The target was a bacterial alanine–tRNA ligase, possibly a single domain of it: MLVLVAAIGDKVNVLVASKTKDVHAGNLVKELAPIVDGRGGGKPDMAMAGGSNQAKIQELLEAVAGKL

The starting antibody Fv, numbered sequentially along each chain, was: VH: QVQLQESGPGLVKPSETLSLTCTVSGGSISSGGDLWGWIRQPPGKGLEWIGSIFSSGGTYYNPSLKSRVTISVDTSKNQFSLKMNSMTAADTAVYYCARDHDRDDPDDGYYYIGIFDYWGQGTLVTVSS VL: QSALTQPPSVSGAPGQRVAISCTGSSAKIGVVWAVHWYQQLPRTAPKLLIYGENKRPSGVPDRFSGSQSGTSASLVITGLQPEDEADYFCQSDDNFDFYAVFGTGTKVTVL

Backbone model:
């Protein structure tokens, strides 16, 4: 599983890529997006989210670590 | 079934602020994780998304309008609102409120976003001196 | 805000097939996002017709179908009926900024 988090301009972007059946990328993005006041979606193997709350990037990263 | 209804003035003077309210019935504005959106259509022209809001207050705005638009939500009244400053004749349009819905599909496992599945009937706003 | 490109009009006789294209960049019609379609009958609000590229909501006739490939999507109406005379809009989101983007609209005329 790969999770990329970037602050671009005034936004937070998240990309999740997964090749395993244990992680649905779209489901993970739906859990993560609200942390940064965002929305997201996609496929089981690839999904994206975007949000506006850059102050919450560390909280998002901690939530990702809790899923590993 | 969710129903939406726009309310507000039909006439706005140039340079003044438009204020519209959308009342949601047949469902709660704060359930389901949906966004609530504003879309406009100048007479005889296409649709332009203005912005959408979560019931929690997080907003997305059309970047061409962002500097003069504020969307807000009042969950106690089951309503959300649009304010647009500095109105000009180019802002004359029918204004719609709509539910901005996300849906999964069990057949393909995809998570689809940004579906405007319920619309208000629209209200014409004319900008004229 | 950029729009998705649609033909301004298409026409067909009753019973015929018409197709409406919707094209944009990969940032608007991308790998992750699907195109949705709306029907707007004269003097009415838009109504969701197709979501998720090809899914029909309950109550939408099966003569309406959608498809998507690359940066292009298509709405097809088979067995064209007089009541199908309307404006049709595609819509998607920007992959990076999550802004809703509507197509330029297509008027369907039934001859």
């Amino acid at each position: 599983m790969l999770v990329l988090v970037a602050a671009i301009g005034d936004k937070v972007n998240v990309l999740v890529a997964s090749k395993t059946k244990d992680v649905h990328a779209g489901n993970l993005v739906k859990e993560l997006a609200p942390i940064v006041d965002g929305r997201g979606g996609g496929k089981p193997d690839m999904a994206m989210a975007g949000g506006s709350n850059q102050a919450k990037i560390q909280e998002l990263l901690e939530a990702v670590a809790g899923k590993l | 079934q969710v129903q939406l209804q726009e309310s507000g003035p039909g006439l706005v003077k140039p340079s003044e602020t438009l204020s519209l309210t959308c009342t949601v019935s047949g469902g709660s504005i704060s359930s389901g994780g949906d966004l609530w959106g504003w879309i406009r259509q100048p007479p005889g022209k296409g649709l332009e998304w203005i912005g959408s809001i979560f019931s929690s207050g997080g907003t997305y705005y059309n970047p061409s309008l962002k500097s003069r638009v504020t969307i807000s939500v009042d969950t106690s009244k089951n309503q959300f609102s649009l304010k647009m400053n500095s109105m000009t004749a180019a802002d004359t349009a029918v204004y719609y409120c709509a539910r901005d819905h996300d849906r999964d599909d069990p057949d393909d496992g995809y998570y689809y976003i940004g579906i405007f599945d319920y619309w208000g009937q629209g209200t014409l706003v004319t900008v004229s001196s | 805000q950029s729009a998705l490109t649609q033909p301004p009009s298409v026409s067909g006789a009753p019973g015929q097939r018409v197709a409406i294209s919707c094209t944009g960049s990969s940032a608007k019609i991308g790998v992750v996002w699907a195109v949705h379609w709306y029907q707007q009958l004269p003097r009415t609000a838009p109504k969701l017709l197709i979501y998720g590229e090809n899914k029909r909501p309950s109550g939408v006739p099966d003569r309406f179908s959608g498809s998507q490939s690359g940066t292009s999507a298509s709405l097809v109406i088979t067995g064209l009926q007089p009541e199908d005379e309307a404006d049709y809009f595609c819509q998607s989101d920007d992959n990076f900024d999550f802004y809703a983007v509507f197509g330029t609209g297509t008027k369907v005329t039934v001859l």

All structures and outcomes here came from computation, with no affinity measured.

The first mutant was VH Y111T + VL F98Y. VH Y111 lay against target G26, K30 and G41, and VL F98 against target R39, M48, A49 and G50. Predicted binding was reduced. The threonine kept a backbone hydrogen bond to target G42 but lost G26, and VL Y98 made no lasting contact, perhaps because its hydroxyl was hard to bury. The starting design remained the reference.

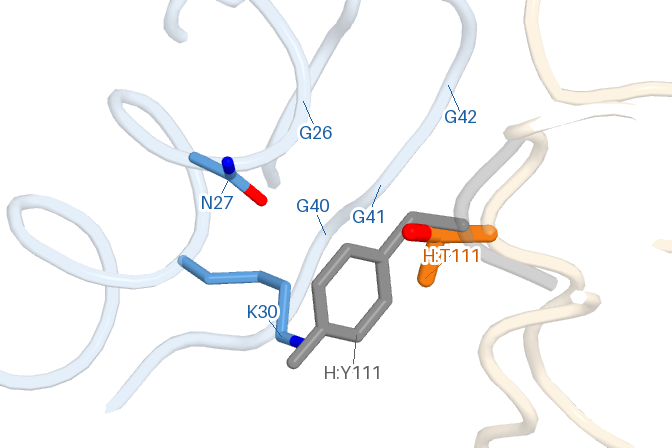
VH Y111T near target G26, K30 and G42, with the old side chain gray, the new one orange and target residues blue. Only one of the repeated predictions is pictured each time, with dashes for its possible hydrogen bonds; the description keeps to bonds found in a majority of the models.

VH L35I + VL F96I replaced side chains resting on target R39 and M48, respectively. The pair was predicted to destabilize the complex. Both contacts disappeared, as did the salt bridge from VH D102 to target R39. Isoleucine, branching close to the backbone, may have lacked the reach.

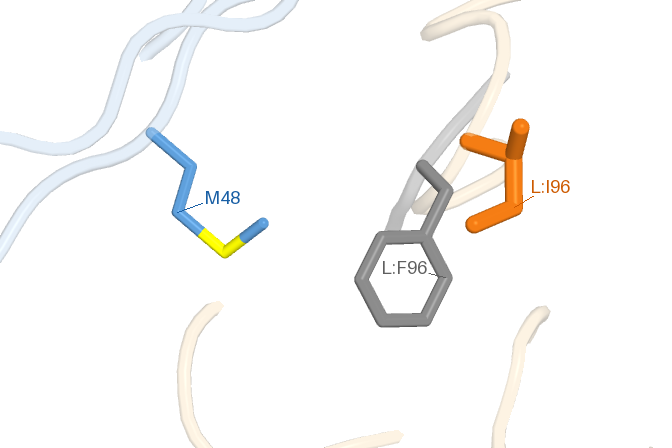
VL F96I beside target M48.

VH H101V changed a CDR-H3 residue with no persistent target contact. Predicted binding improved, and this became the reference. The valine only grazed target R39, so the contacts did not explain the gain.

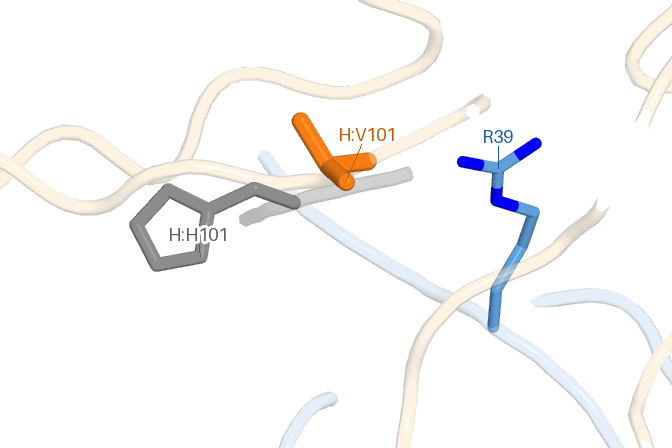
VH H101V beside target R39.

Next came VH L35Y + VH Y60F + VH Y111N + VL F96M. In the reference, VH L35 touched target R39; VH Y60, target K11 and G50; VH Y111, target H24, G26, N27, K30, G41 and G42; and VL F96, target N13 and M48. The combination was predicted to stabilize the complex and was carried forward. VH Y35 and VH F60 both met target R39, whose flat guanidinium suits aromatic neighbors. VH N111 hydrogen-bonded to the backbone of target N27, and VH D104 gained a salt bridge to target K30. No single mutation could be credited.

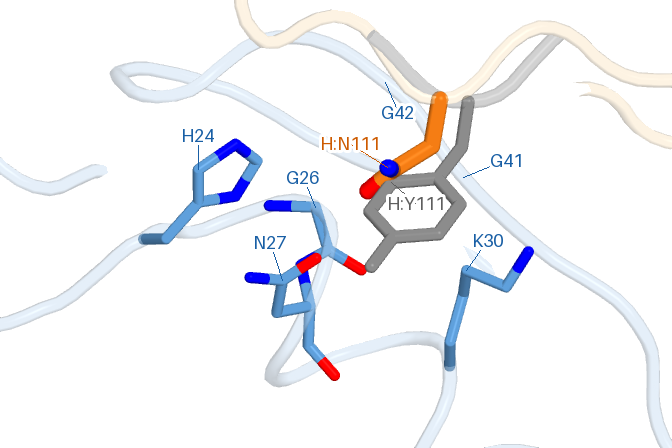
VH Y111N among target G26, N27, K30 and G42.

VH N111Y + VL W33N altered the asparagine on the target helix and a tryptophan covering target G41 and M48. It was predicted to diminish binding. VL N33 lost those contacts, while the restored tyrosine lacked the bond to target N27, and the VH D104 salt bridge broke. A poorer fit against the helix was a plausible cause.

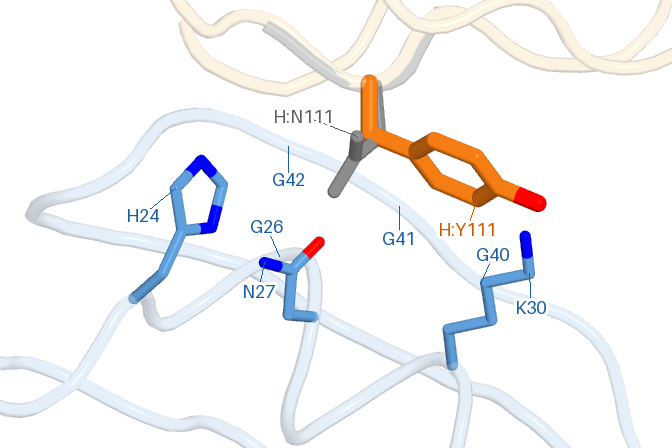
VH N111Y near target N27, K30 and G41.

In VH Y35W + VH F60I + VH Y110R + VL D97W, the first two positions had flanked target R39, VH Y110 had leaned on target K43 and P44, and VL D97 had brushed target K11. Predicted binding fell. VL W97 spread over target I8, K11, V12, N13 and G50, but VH I60 lost target G38, VH R110 lost target P44, and VL V32 left target M46 and M48. The new surface apparently did not repay those losses.

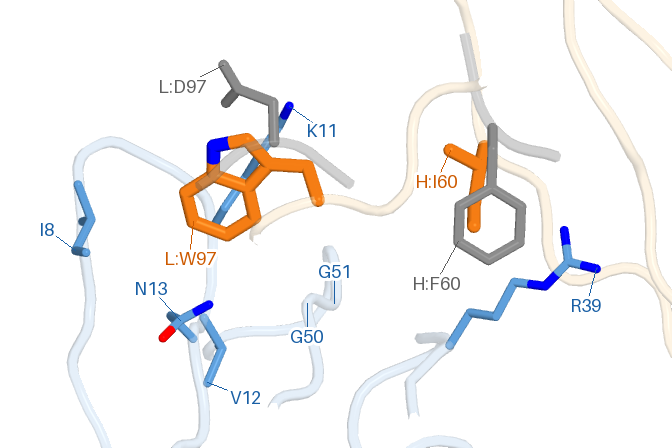
VL D97W and VH F60I with target I8, K11, N13, R39 and G50.

VH D100E + VH G109D + VH Y110L + VH G114D reworked CDR-H3. The original residues, in order, formed a salt bridge to target R39, hydrogen-bonded to H24, covered K43 and P44, and skimmed R39. The mutant was predicted to destabilize the complex severely. VH E100 and VH D114 both paired with target R39, but VH D102 and VH F60 let go of it, and VH L110 missed target P44. The extra acid seemed to displace the arginine's existing partners.

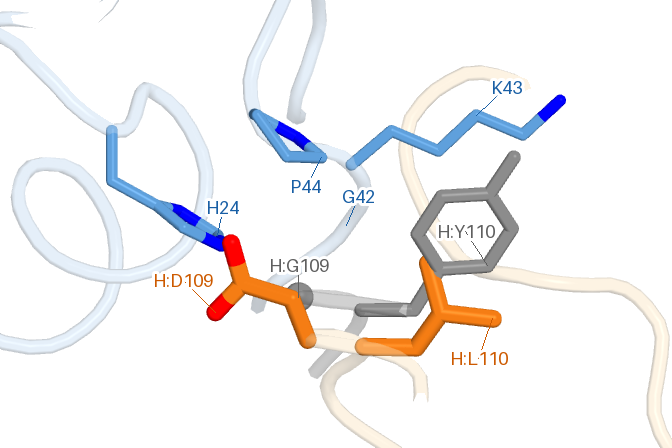
VH G109D and VH Y110L near target H24, K43 and P44.

VH Y110L + VH G114M again replaced the ring on target K43 and P44 and the glycine near R39. Predicted binding was greatly reduced. The methionine reached target R39, but the leucine lost P44, and VL V32 came off target M46 and M48. Either losing the ring or crowding the glycine's space could have been responsible.

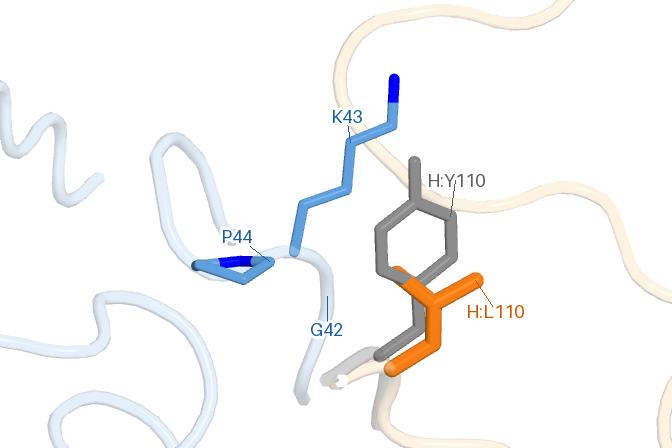
VH Y110L beside target G42, K43 and P44.

VH S56N + VH G58V changed CDR-H2 residues that had no steady hold on the target. The pair was predicted to boost binding and joined the reference. VH V58 now rested on target D37, while VH N56 stayed free. Added packing by the valine was the likelier explanation, although neither mutation was tested alone.

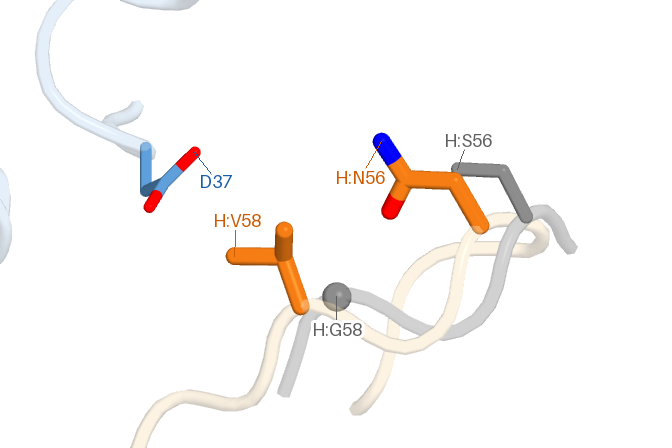
VH G58V and VH S56N with target D37.

VH Y110L + VH N111F + VL D97Y + VL F98N involved residues that respectively met target K43 and P44, sat on the helix, brushed K11, and covered M48 to G50. Predicted binding dropped sharply. The Fv shifted on the target, contacts with target P44, G26 and N27 were lost, and VL N98 made only glancing contact. Probably too many supports had been weakened together.

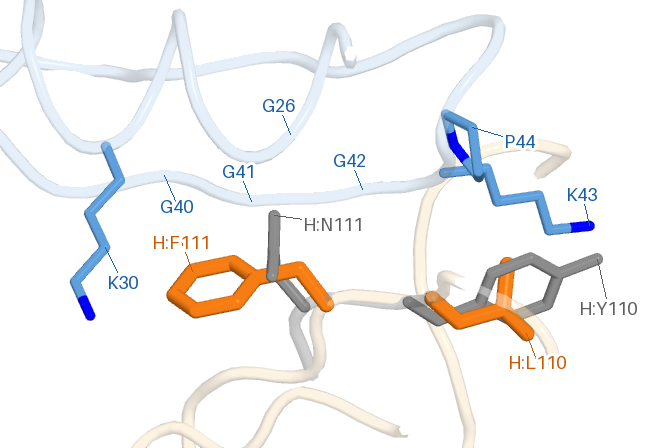
VH N111F and VH Y110L near target K30, G42, K43 and P44.

VL G30F put a ring at a CDR-L1 position with no regular target partner. Predicted binding was essentially unchanged, and the reference stood. The phenylalanine found no partner either, suggesting that it lay outside the interface.

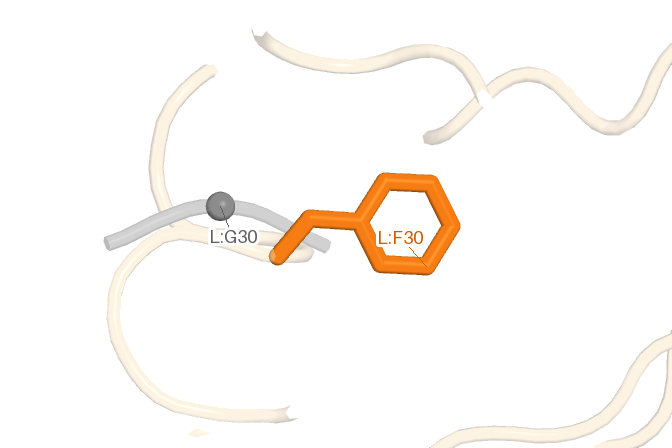
VL G30F, with no target residue close enough to draw.

VH Y35Q + VH V58H + VH D104W + VH G114E exchanged the tyrosine on target R39, the valine on D37, the aspartate paired with K30, and the glycine near R39. This set was predicted to diminish binding. VH Q35 and VH E114 made polar contacts with target R39, and VH H58 with target D37, but VH W104 gave up the salt bridge. The new polar bonds may not have covered the cost of shedding water.

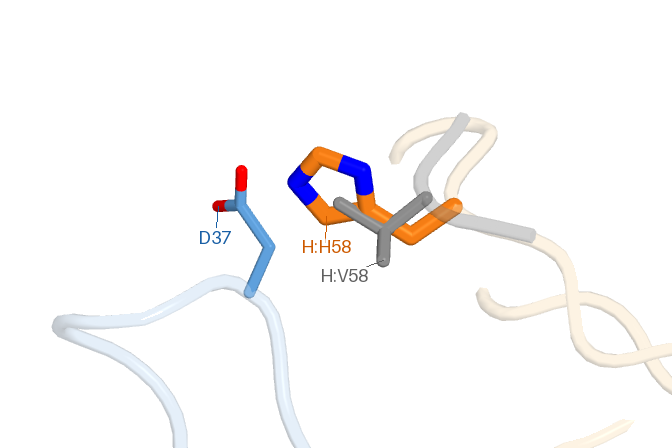
VH V58H beside target D37.

VL N95F enlarged a residue lying against target M48. It left predicted binding about the same and was not kept. The ring also touched target M48, while VL W33 lost target G41, so the extra bulk seemed to add little.

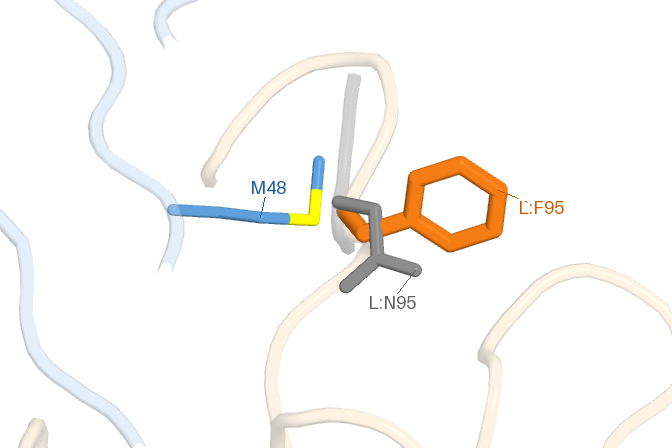
VL N95F beside target M48.

The next mutant was VH F60M + VH D100Q + VL V31K + VL V32F. The VH residues had held target R39 by packing and a salt bridge; VL V31 had met target K43 and M46, and VL V32 target M46 to M48. A large reduction in binding was predicted. VL F32 additionally reached target L15, but VH Q100 lost the salt bridge, VH M60 lost target G38, and VL K31 lost the backbone bond to target K43. Removing an acid and adding a base plausibly suited this positive surface poorly.

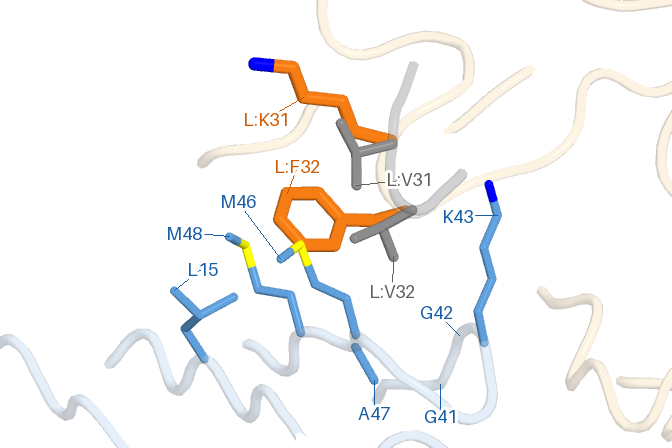
VL V32F and VL V31K with target L15, K43, M46 and M48.

VL W33N alone removed the indole from target G41 and M48. Predicted binding hardly moved, and the reference was retained. The asparagine made no stable contact, so the tryptophan's packing appeared dispensable. That pointed to VH N111Y, alone or in combination, as the liability in the earlier pair.

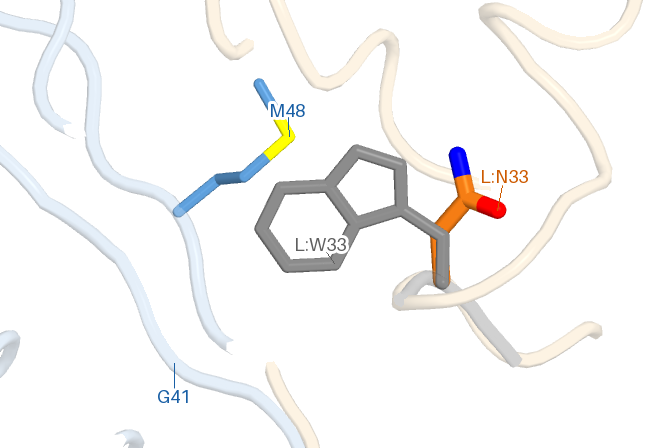
VL W33N near target G41 and M48.

VH Y35K swapped the tyrosine against target R39 for lysine. The change was predicted to destabilize the complex. The lysine still touched target R39, which traded its salt bridge with VH D102 for one with VL D93. A neighboring positive charge probably disturbed the arginine's surroundings.

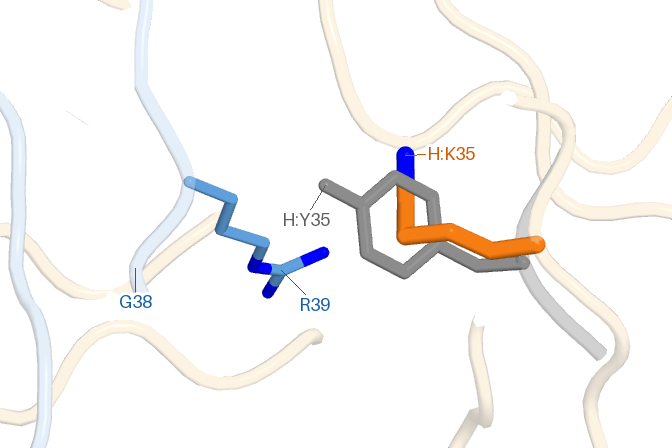
VH Y35K beside target G38 and R39.

VH Y110F took the hydroxyl off the ring lying on target K43 and P44. Predicted binding was effectively unchanged, and tyrosine stayed in the reference. Phenylalanine preserved both contacts, whereas leucine and arginine had lost target P44, suggesting that the ring was what mattered.

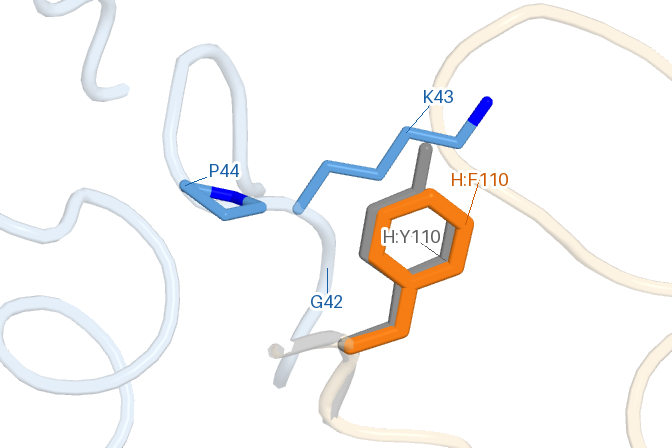
VH Y110F beside target K43 and P44.

VH D102Y + VH N111D replaced an acid paired with target R39 and the asparagine on the target helix. Together they were predicted to diminish binding strongly. VH Y102 lay on target K30 without the salt bridge. VH D111 kept its hydrogen bonds but withdrew from target K30 and G41. Both the lost ion pair and a charge placed near the target backbone may have contributed.

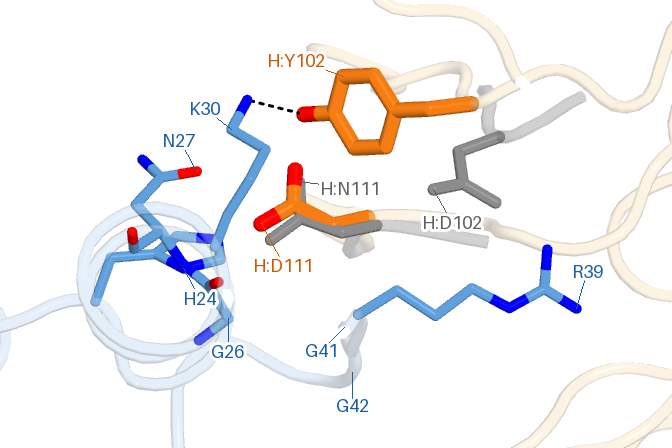
VH N111D and VH D102Y with target N27, K30, R39 and G42.

The best design, with predicted binding greatly improved over the start, carried VH L35Y + VH S56N + VH G58V + VH Y60F + VH H101V + VH Y111N + VL F96M: VH: QVQLQESGPGLVKPSETLSLTCTVSGGSISSGGDYWGWIRQPPGKGLEWIGSIFSNGVTFYNPSLKSRVTISVDTSKNQFSLKMNSMTAADTAVYYCARDVDRDDPDDGYNYIGIFDYWGQGTLVTVSS VL: QSALTQPPSVSGAPGQRVAISCTGSSAKIGVVWAVHWYQQLPRTAPKLLIYGENKRPSGVPDRFSGSQSGTSASLVITGLQPEDEADYFCQSDDNMDFYAVFGTGTKVTVL

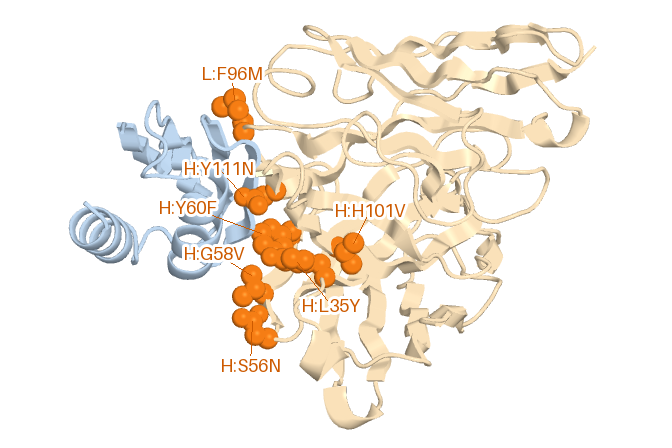
The final complex, with the target pale blue, the binder pale orange and mutated side chains as orange spheres.

Overall, the predictions favored surrounding target R39 with aspartates at VH 100 and 102 and aromatic rings at VH 35 and 60. At the target helix they favored a neutral amide at VH 111 and an acid at VH 104 facing target K30. The preferred packing came from a ring at VH 110 on target K43 and P44, valine at VH 58 on target D37, and VL V32 and VL F98 along the target strand from M46 to G50. Most of these preferences were inferred from combined mutations; only valine at VH 101 was isolated as a gain.

VL 30, 33 and 95 tolerated the substitutions tried singly. The predictions argued against lysine at VH 35, and against combinations that removed the acids around target R39, replaced VH G114, or took the ring from VH 110, even when new contacts formed elsewhere.